User: The target is a contact-dependent growth inhibition system immunity protein from Achromobacter: MKDKKFDALGQLLGCYFHQDWPEEFATEELALSAILKAEPKDYLLRAAMEIDAILAAEMNDDELKVFMVEVLGCYFDPTYSGERPAHWLTRVQVLLMSNSAQI

The starting antibody Fv, numbered sequentially along each chain, is: VH: EVQLLESGGGLVQPGGSLRLSCAASGFTFSENLMSWVRQAPGKGLEWVSTISDDGSITYDAESVKGRFTISRDNSKNTLYLQMNSLRAEDTAVYYCAKIAQEQIGLIYTMYLDPWGQGTLVTVSS VL: QSALTQPRSVSGSPGQSVTISCTGTRSNLEYLRFLSWYQQHPGKAPKVIIYDVSKRPSGVPDRFSGSKSGNTASLTISGLQAEDEADYYCSALGAFYTLFGGGTKVTVL

A model of the two together, with the target as the first chain:
Amino acid sequence: MKDKKFDALGQLLGCYFHQDWPEEFATEELALSAILKAEPKDYLLRAAMEIDAILAAEMNDDELKVFMVEVLGCYFDPTYSGERPAHWLTRVQVLLMSNSAQI
Amino acid sequence: EVQLLESGGGLVQPGGSLRLSCAASGFTFSENLMSWVRQAPGKGLEWVSTISDDGSITYDAESVKGRFTISRDNSKNTLYLQMNSLRAEDTAVYYCAKIAQEQIGLIYTMYLDPWGQGTLVTVSS
Amino acid sequence: QSALTQPRSVSGSPGQSVTISCTGTRSNLEYLRFLSWYQQHPGKAPKVIIYDVSKRPSGVPDRFSGSKSGNTASLTISGLQAEDEADYYCSALGAFYTLFGGGTKVTVL
């Protein structure tokens, strides 16, 4: 279920980190790299702007985990490796803004 | 030398409009995000609006959303702020600022550099 | 209210050190990114003096230093000089929005 307010980020994260994403991408880094290679720069920047709005809402970790699945369609859960959802979204935003392909 | 020069400020009545300009030189304007930041007399800095390098994406502070429109003309190296429905609380010095980007290895950062000298907007009866 | 909390003023004598704190509302600077500090003398435009928490732009004296611990960022001015008397703002940039602290006036006694 995607919210049109987060259409760019939801397309990027929902399409690449779908329910069965580990069958398509061996690691989160490979999925993120695929996003950066395949998607136009202005779309990446729009998704980065959508992350600004998410972080400004100041959701706690449990709220963000639910939001990632229910609103963004993102089935990657950074808490399995001990990373907070807000911190992971911050790292994603940096990648979306960057001209670098290195992860 | 990188320079930003704001113009278009002045005295305007509440409900009025002004258009600010910021002339950019010394860098590739079309490759840089740009912001407007304002400062009311005796007060702190307040972010107003940011625009992407090609102008396709804008983001406005809630206090000005729907009233102010940031835009750019990359062929003229100029940033604009159209201010409509002005209120007394919009009285401020308006700065244009370049968003500097730096990447060293995997570390990416942004900051505001340089800033223009500012242009004063006074909204008063 | 500012999204980033700074003390209203700090003061010191020439040669001393002063430290300015910057704390985020709702307490987690980890999702406020691109932390920088700006110096503003009266009647002048702001000027970046620290970016990326602790880096100095070219031309900024090494007596200016920045750090971050937990939810608090700090600007330290060592060897305080008369020209350091100014307002100082912490800032955290998102991709498009920018947050500023309320500013701290540094007075050199």
């Amino acid at each position: 279920m995607k919210d049109k307010k987060f259409d760019a980020l939801g397309q990027l994260l929902g399409c690449y980190f779908h329910q069965d994403w580990p069958e398509e991408f061996a690691t989160e880094e490979l999925a993120l790299s695929a996003i950066l290679k395949a998607e136009p720069k202005d779309y990446l920047l729009r998704a980065a702007m959508e992350i600004d709005a998410i972080l400004a809402a100041e959701m706690n970790d449990d709220e963000l985990k639910v939001f990632m699945v229910e609103v963004l369609g993102c089935y990657f859960d950074p808490t399995y490796s001990g990373e907070r959802p807000a911190h992971w979204l911050t790292r994603v935003q940096v990648l979306l803004m960057s001209n670098s392909a290195q992860i | 030398e990188v320079q930003l020069l704001e113009s278009g400020g002045g005295l305007v009545q509440p409900g009025g409009s002004l258009r600010l300009s910021c002339a950019a030189s010394g860098f590739t304007f079309s490759e840089n995000l740009m912001s407007w930041v304002r400062q009311a007399p005796g007060k702190g800095l307040e972010w107003v609006s940011t625009i992407s390098d090609d102008g396709s994406i804008t983001y406005d502070a809630e206090s000005v959303k729907g009233r102010f429109t940031i835009s750019r003309d990359n062929s003229k190296n100029t940033l604009y702020l159209q201010m409509n429905s002005l209120r007394a609380e919009d009285t401020a010095v308006y700065y244009c600022a370049k968003i500097a980007q730096e990447q060293i290895g995997l570390i990416y950062t942004m900051y505001l550099d340089p800033w223009g000298q500012g242009t004063l907007v006074t909204v008063s009866s | 209210q500012s999204a980033l909390t700074q003390p209203r003023s700090v003061s010191g004598s020439p040669g001393q050190s002063v430290t300015i704190s910057c704390t985020g509302t709702r307490s987690n600077l980890e999702y406020l990114r691109f932390l920088s500090w700006y110096q503003q003398h009266p009647g002048k435009a702001p000027k970046v003096i620290i970016y990326d928490v602790s880096k100095r732009p070219s031309g900024v004296p090494d007596r200016f230093s920045g750090s971050k611990s937990g939810n608090t960022a700090s600007l330290t001015i060592s060897g305080l000089q008369a020209e350091d008397e100014a307002d100082y703002y912490c800032s955290a940039l998102g991709a498009f929005y920018t947050l500023f602290g309320g500013g701290t006036k540094v007075t050199v006694l």

Model: All structures and binding outcomes here are computed predictions, not measurements.

User: Is predicted binding tighter or looser after mutating light-chain arginine 33 to proline?

Model: Looser. In CDR-L1, Arg33 lies against the target's Thr90 and Val94 and hydrogen-bonds to Gln93. Proline keeps only Val94, the antibody shifts, and light-chain Glu30 loses its salt bridge to target Arg84. Proline's rigid backbone may distort the loop.

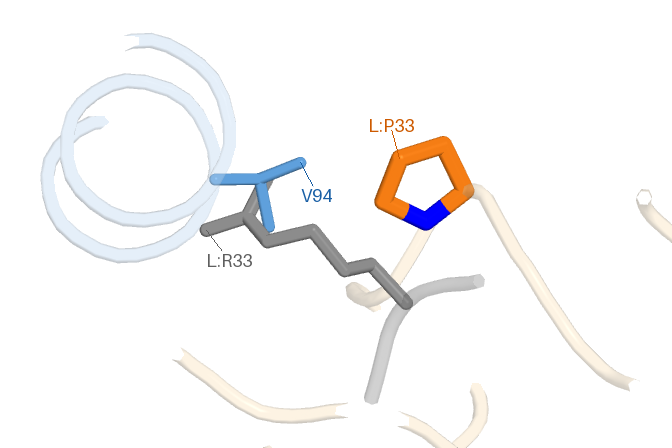
Light-chain arginine 33 to proline near Val94, with the old binder overlaid on the new pose, old side chain gray, new orange and target residues blue. Dashes in these pictures mark polar contacts in a single prediction; the text counts only contacts that most of the models share.

User: Is the predicted effect on affinity positive, negative or null for heavy-chain tyrosine 108 to methionine, with light-chain alanine 95 to glycine and phenylalanine 96 to leucine?

Model: Strongly negative, and no reliable pose emerges. Tyr108 normally covers the target's Val94, Met97 and Ser98. In CDR-L3, Ala95 meets target Ala48, Gln93 and Met97, Phe96 meets Met49, and both backbones hydrogen-bond to Asp52. Losing two rings and a methyl probably weakens this packing, though their shares are inseparable.

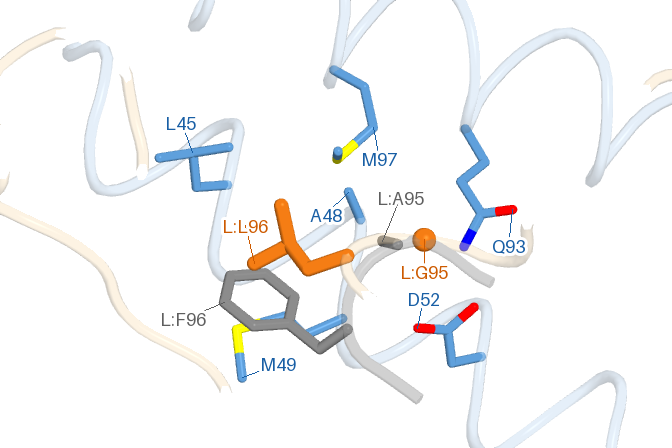
Light-chain alanine 95 to glycine and phenylalanine 96 to leucine, near target Met49, Asp52 and Met97.

User: Which way, if any, do light-chain arginine 33 to threonine and phenylalanine 34 to isoleucine move predicted binding?

Model: It stays about level. Both positions lose their hold on the target, including Val94, while heavy-chain Gln103 picks up target Ser98. The old contacts seem dispensable, supporting a backbone explanation for the proline result.

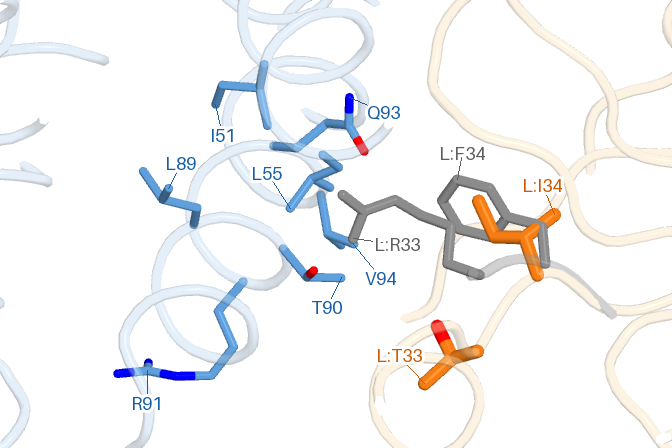
Light-chain arginine 33 to threonine and phenylalanine 34 to isoleucine, near target Thr90, Gln93 and Val94.

User: Weaker or stronger in the predictions: light-chain tyrosine 97 to glutamine?

Model: Stronger, making this mutant the running best. Tyr97 only rests against the target's Asp52; Gln97 keeps that contact and adds a backbone hydrogen bond. The slimmer residue may let CDR-L3 settle around the carboxylate. The gain comes despite losing the salt bridge to target Arg84.

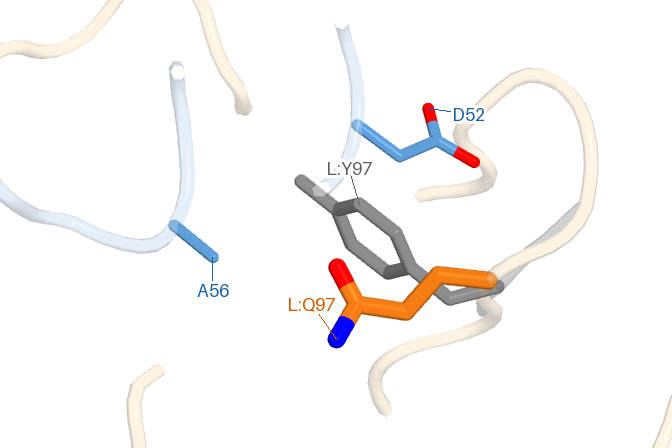
Light-chain tyrosine 97 to glutamine, beside target Asp52 and Ala56.

User: How do heavy-chain tyrosine 59 to glycine and tyrosine 108 to glutamine, plus light-chain arginine 26 to valine, alter the modelled interaction?

Model: They diminish it. Tyr59 lets go of the target's Met49, Tyr108 of the patch around Met97, and Arg26 of its salt-bridge partner Glu58. No replacement makes a lasting contact, and regaining the bridge to target Arg84 does not compensate. Any of the three could be responsible.

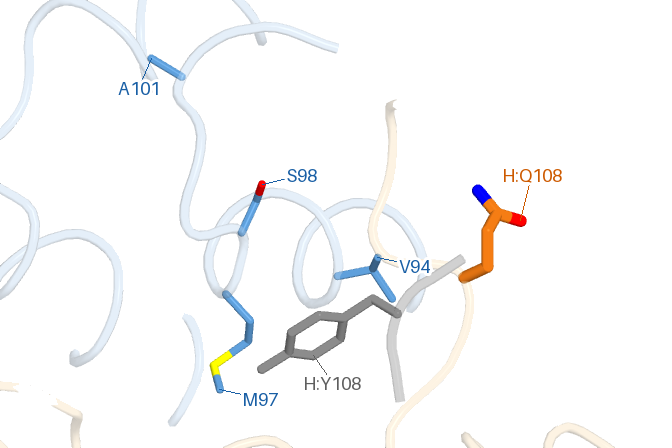
Heavy-chain tyrosine 108 to glutamine, near target Val94, Met97 and Ser98.

User: Is predicted binding tighter or looser with light-chain arginine 26 to isoleucine?

Model: Much looser, with no dependable pose. Isoleucine cannot pair with the target's Glu58 as arginine does. Yet the valine mutant also lacks that bridge and still docks, so the contacts do not explain a drop this large.

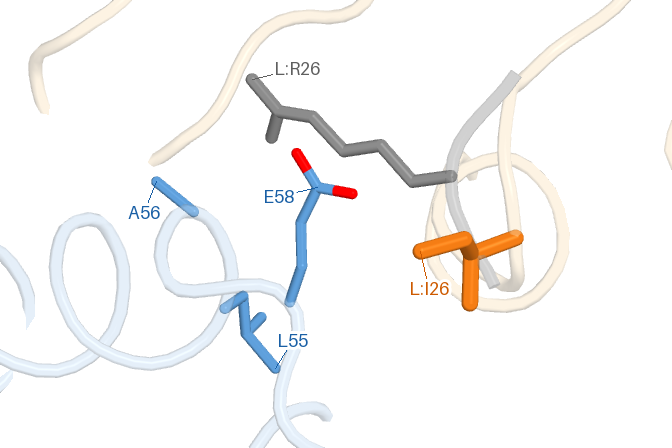
Light-chain arginine 26 to isoleucine near target Leu55 and Glu58, with the mutant overlaid on the earlier pose.

User: Positive, negative or null for predicted affinity: heavy-chain serine 52 to tyrosine, with light-chain arginine 33 and alanine 95 each to tryptophan?

Model: Heavily negative. Ser52 only grazes the target's Leu45, whereas Tyr52 reaches Ser100 and Ala101. Trp33 trades target Thr90 for Val94, and Trp95 touches Asp52 but loses alanine's hydrogen bond and other packing. The antibody shifts, pulling heavy-chain Ile57 and Tyr59 off target Met49. Together, the rings seem too bulky for the original fit.

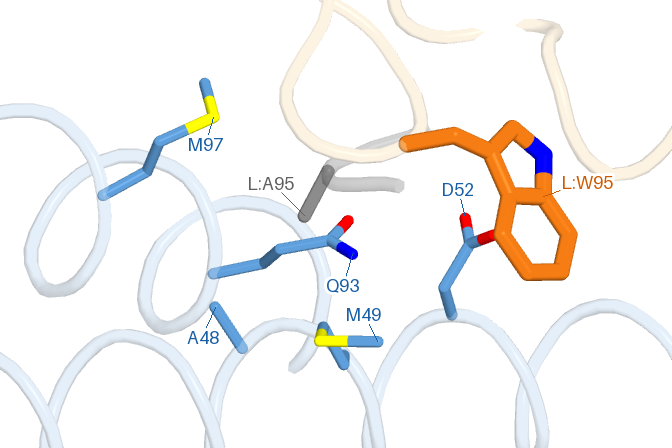
Light-chain alanine 95 to tryptophan, near target Ala48, Asp52 and Met97.

User: In what direction, if any, does heavy-chain aspartate 53 to lysine move predicted binding?

Model: Sharply downward, leaving no trustworthy pose. In CDR-H2, Asp53 forms a salt bridge with the target's Lys41. Lysine would set two positive charges face to face, and they probably repel.

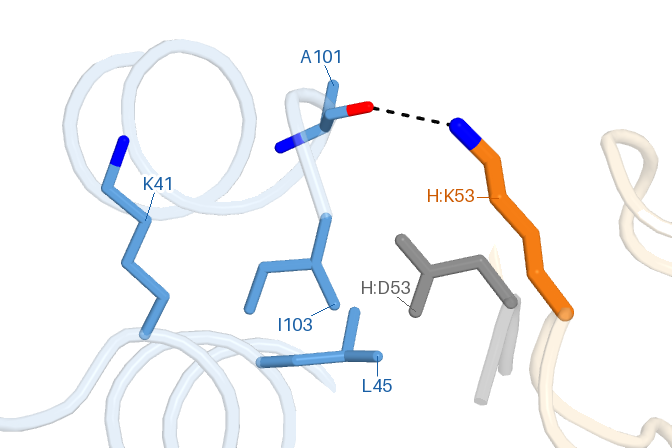
Heavy-chain aspartate 53 to lysine, near target Lys41 and Leu45.

User: Is binding predicted to be weaker or stronger with heavy-chain isoleucine 99 to arginine, leucine 106 to aspartate and methionine 110 to glutamine?

Model: Stronger, and all three join Gln97 in the running best. These CDR-H3 positions contribute little contact: 99 and 106 have no steady partner before or after, and Gln110 only brushes target Met97, which methionine packs against. The bridge to target Lys41 also disappears. The contacts leave this gain unexplained.

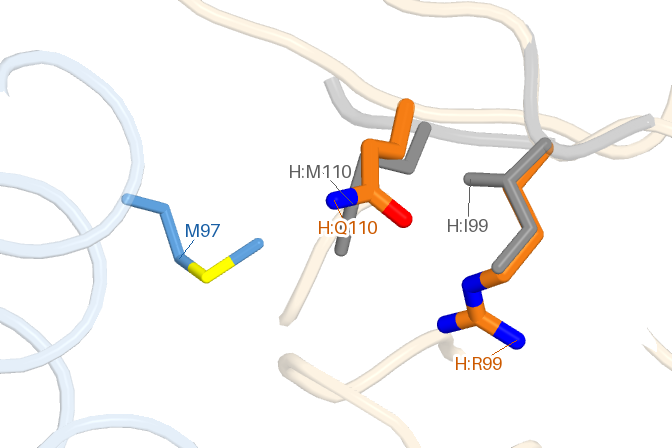
Heavy-chain methionine 110 to glutamine and isoleucine 99 to arginine, with target Met97.

User: What do heavy-chain serine 56 to arginine and light-chain glycine 94 to proline do to the modelled interaction?

Model: They greatly diminish it, and the pose becomes uncertain. Ser56 lightly touches the target's Arg46, while Gly94 skims Asp52 and Gln93. Arginine could repel Arg46, and proline could bend CDR-L3 away from Asp52; either might suffice.

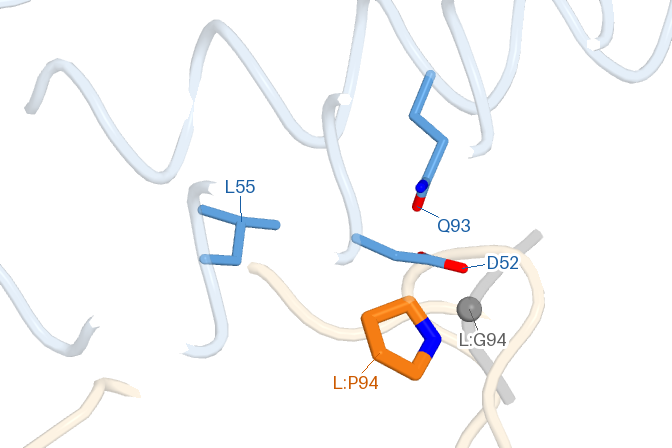
Light-chain glycine 94 to proline near target Asp52 and Gln93, with the mutant overlaid on the earlier pose.

User: Tighter or looser predicted binding after heavy-chain glutamine 103 to threonine?

Model: Neither, really, so the running best stands. The shorter threonine drops glutamine's hydrogen bond to the target's Ser98, while heavy-chain Asp53 regains target Lys41. Either the hydrogen bond matters little or the changes cancel.

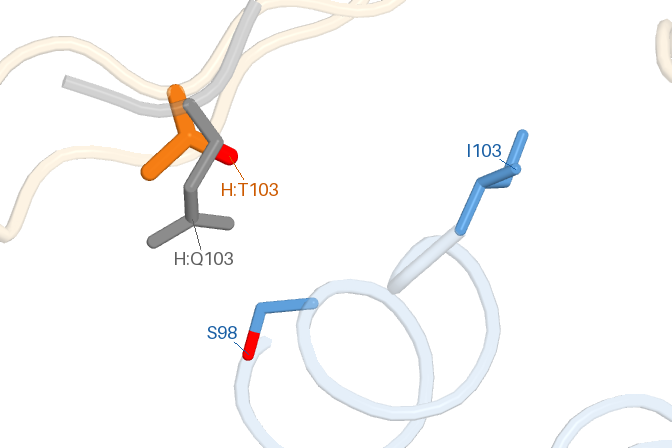
Heavy-chain glutamine 103 to threonine, near target Ser98 and Ile103.

User: Is the predicted effect of heavy-chain isoleucine 57 to glutamate and tyrosine 108 to asparagine positive, negative or null?

Model: Very negative, with no credible pose. Ile57 nestles against the target's Leu45, Arg46 and Met49, and Tyr108 against Met97 and Ser98. Polar replacements probably suit these largely greasy patches poorly, although neither mutation is tested alone.

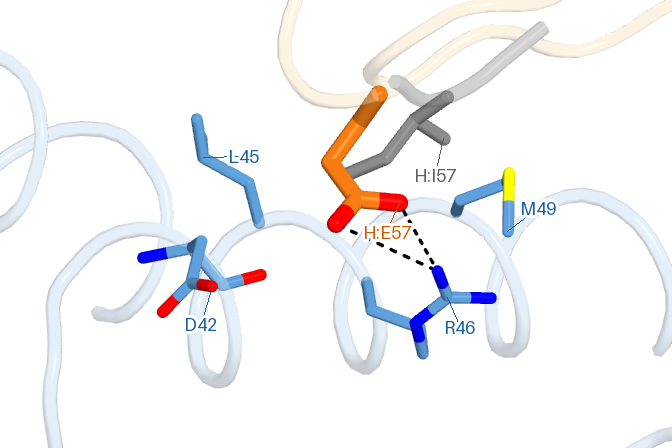
Heavy-chain isoleucine 57 to glutamate, near target Leu45, Arg46 and Met49.

User: Where, if anywhere, do heavy-chain aspartate 54 to serine and glutamine 103 to isoleucine move predicted binding?

Model: Upward, and both enter the running best. Asp54 has no steady partner, but Ser54 hydrogen-bonds to the target's Asp42, as heavy-chain Ser56 now does. Ile103 exchanges the bond to target Ser98 for packing on Gln102. Heavy-chain Asp53 recovers target Lys41, though it also nears the like-charged Asp42. Removing a negative charge near Asp42 plausibly helps, but the credit cannot be divided.

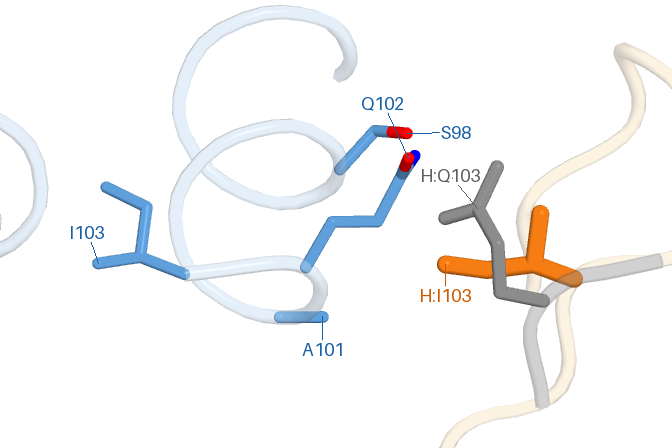
Heavy-chain glutamine 103 to isoleucine, near target Ser98 and Gln102.

User: Weaker or stronger in the predictions: heavy-chain leucine 33 to tryptophan with light-chain glutamate 30 to glycine?

Model: Far weaker. Leu33 scarcely reaches the target's Met97, while Trp33 presses on both Met97 and Leu45. However, Gly30 gives up the bridge to target Arg84, and heavy-chain Ser56 and Ile103 lose their links to target Arg46 and Gln102. The Gln97 mutant improves without that bridge, so crowding by tryptophan or a floppier CDR-L1 may matter more.

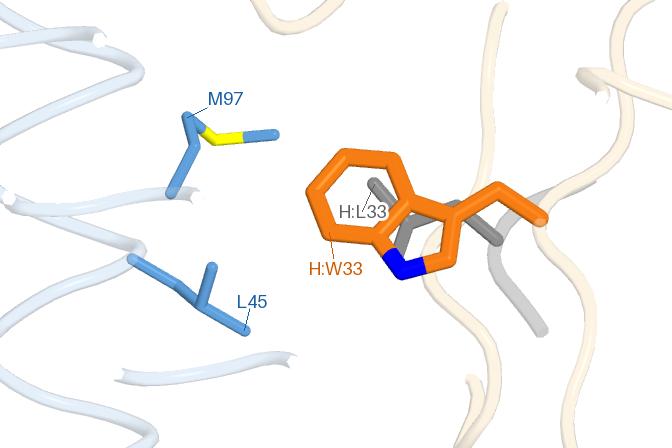
Heavy-chain leucine 33 to tryptophan, near target Leu45 and Met97.

User: How do light-chain alanine 95 to asparagine and phenylalanine 96 to methionine alter the modelled interaction?

Model: They diminish it severely, and no convincing pose remains. Asparagine may crowd alanine's niche among the target's Ala48, Gln93 and Met97, while methionine lacks the flat ring that covers Met49. Either could disturb the backbone bonds to target Asp52.

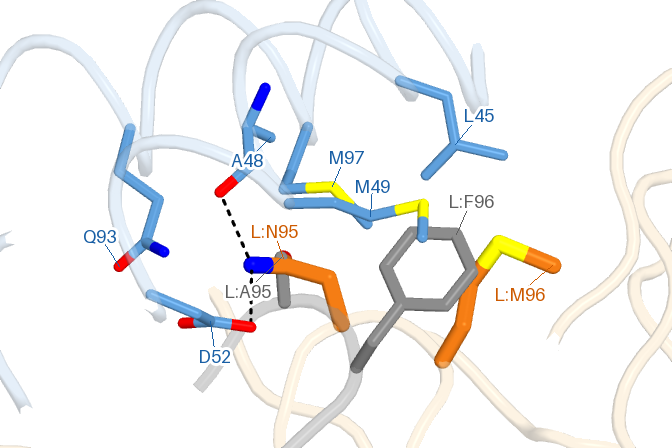
Light-chain alanine 95 to asparagine and phenylalanine 96 to methionine, near target Ala48, Met49 and Asp52.

User: Which design is best overall, and what does this target want?

Model: The best carries light-chain Gln97 and heavy-chain Ser54, Arg99, Ile103, Asp106 and Gln110. It has a confidently modelled interface and is predicted to bind far better than the start: VH: EVQLLESGGGLVQPGGSLRLSCAASGFTFSENLMSWVRQAPGKGLEWVSTISDSGSITYDAESVKGRFTISRDNSKNTLYLQMNSLRAEDTAVYYCAKRAQEIIGDIYTQYLDPWGQGTLVTVSS VL: QSALTQPRSVSGSPGQSVTISCTGTRSNLEYLRFLSWYQQHPGKAPKVIIYDVSKRPSGVPDRFSGSKSGNTASLTISGLQAEDEADYYCSALGAFQTLFGGGTKVTVL

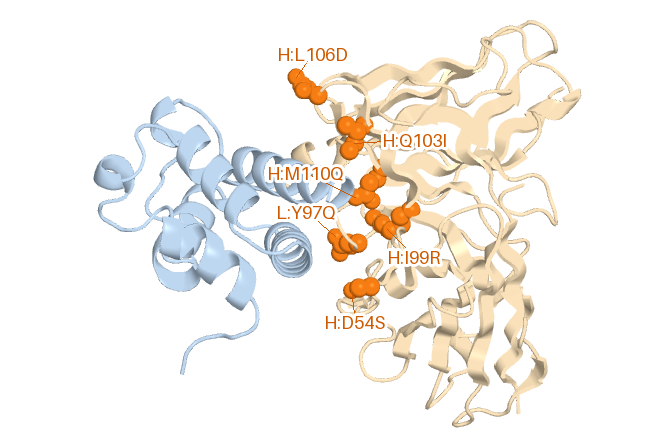
The final complex, with the target pale blue, the binder pale orange and side chains that differ from the start as orange spheres.

The predictions favor hydrophobic cover over the target's Leu45, Met49, Val94 and Met97, supplied by heavy-chain Ile57, Tyr59 and Tyr108 and light-chain Phe96. They favor a small light-chain Ala95 and glutamine over tyrosine at 97, with the backbone of 95 to 97 bonding to target Asp52. Around the edge, they favor heavy-chain Asp53 facing target Lys41, small hydroxyl side chains at heavy-chain 54 and 56 facing Asp42, and keeping light-chain Arg26. Much of this evidence comes from combined mutations.

They disfavor a positive charge opposite the target's Lys41, proline in these light-chain loops, added bulk in close-fitting sites, and polar replacements for the residues covering Met49 or for heavy-chain Tyr108.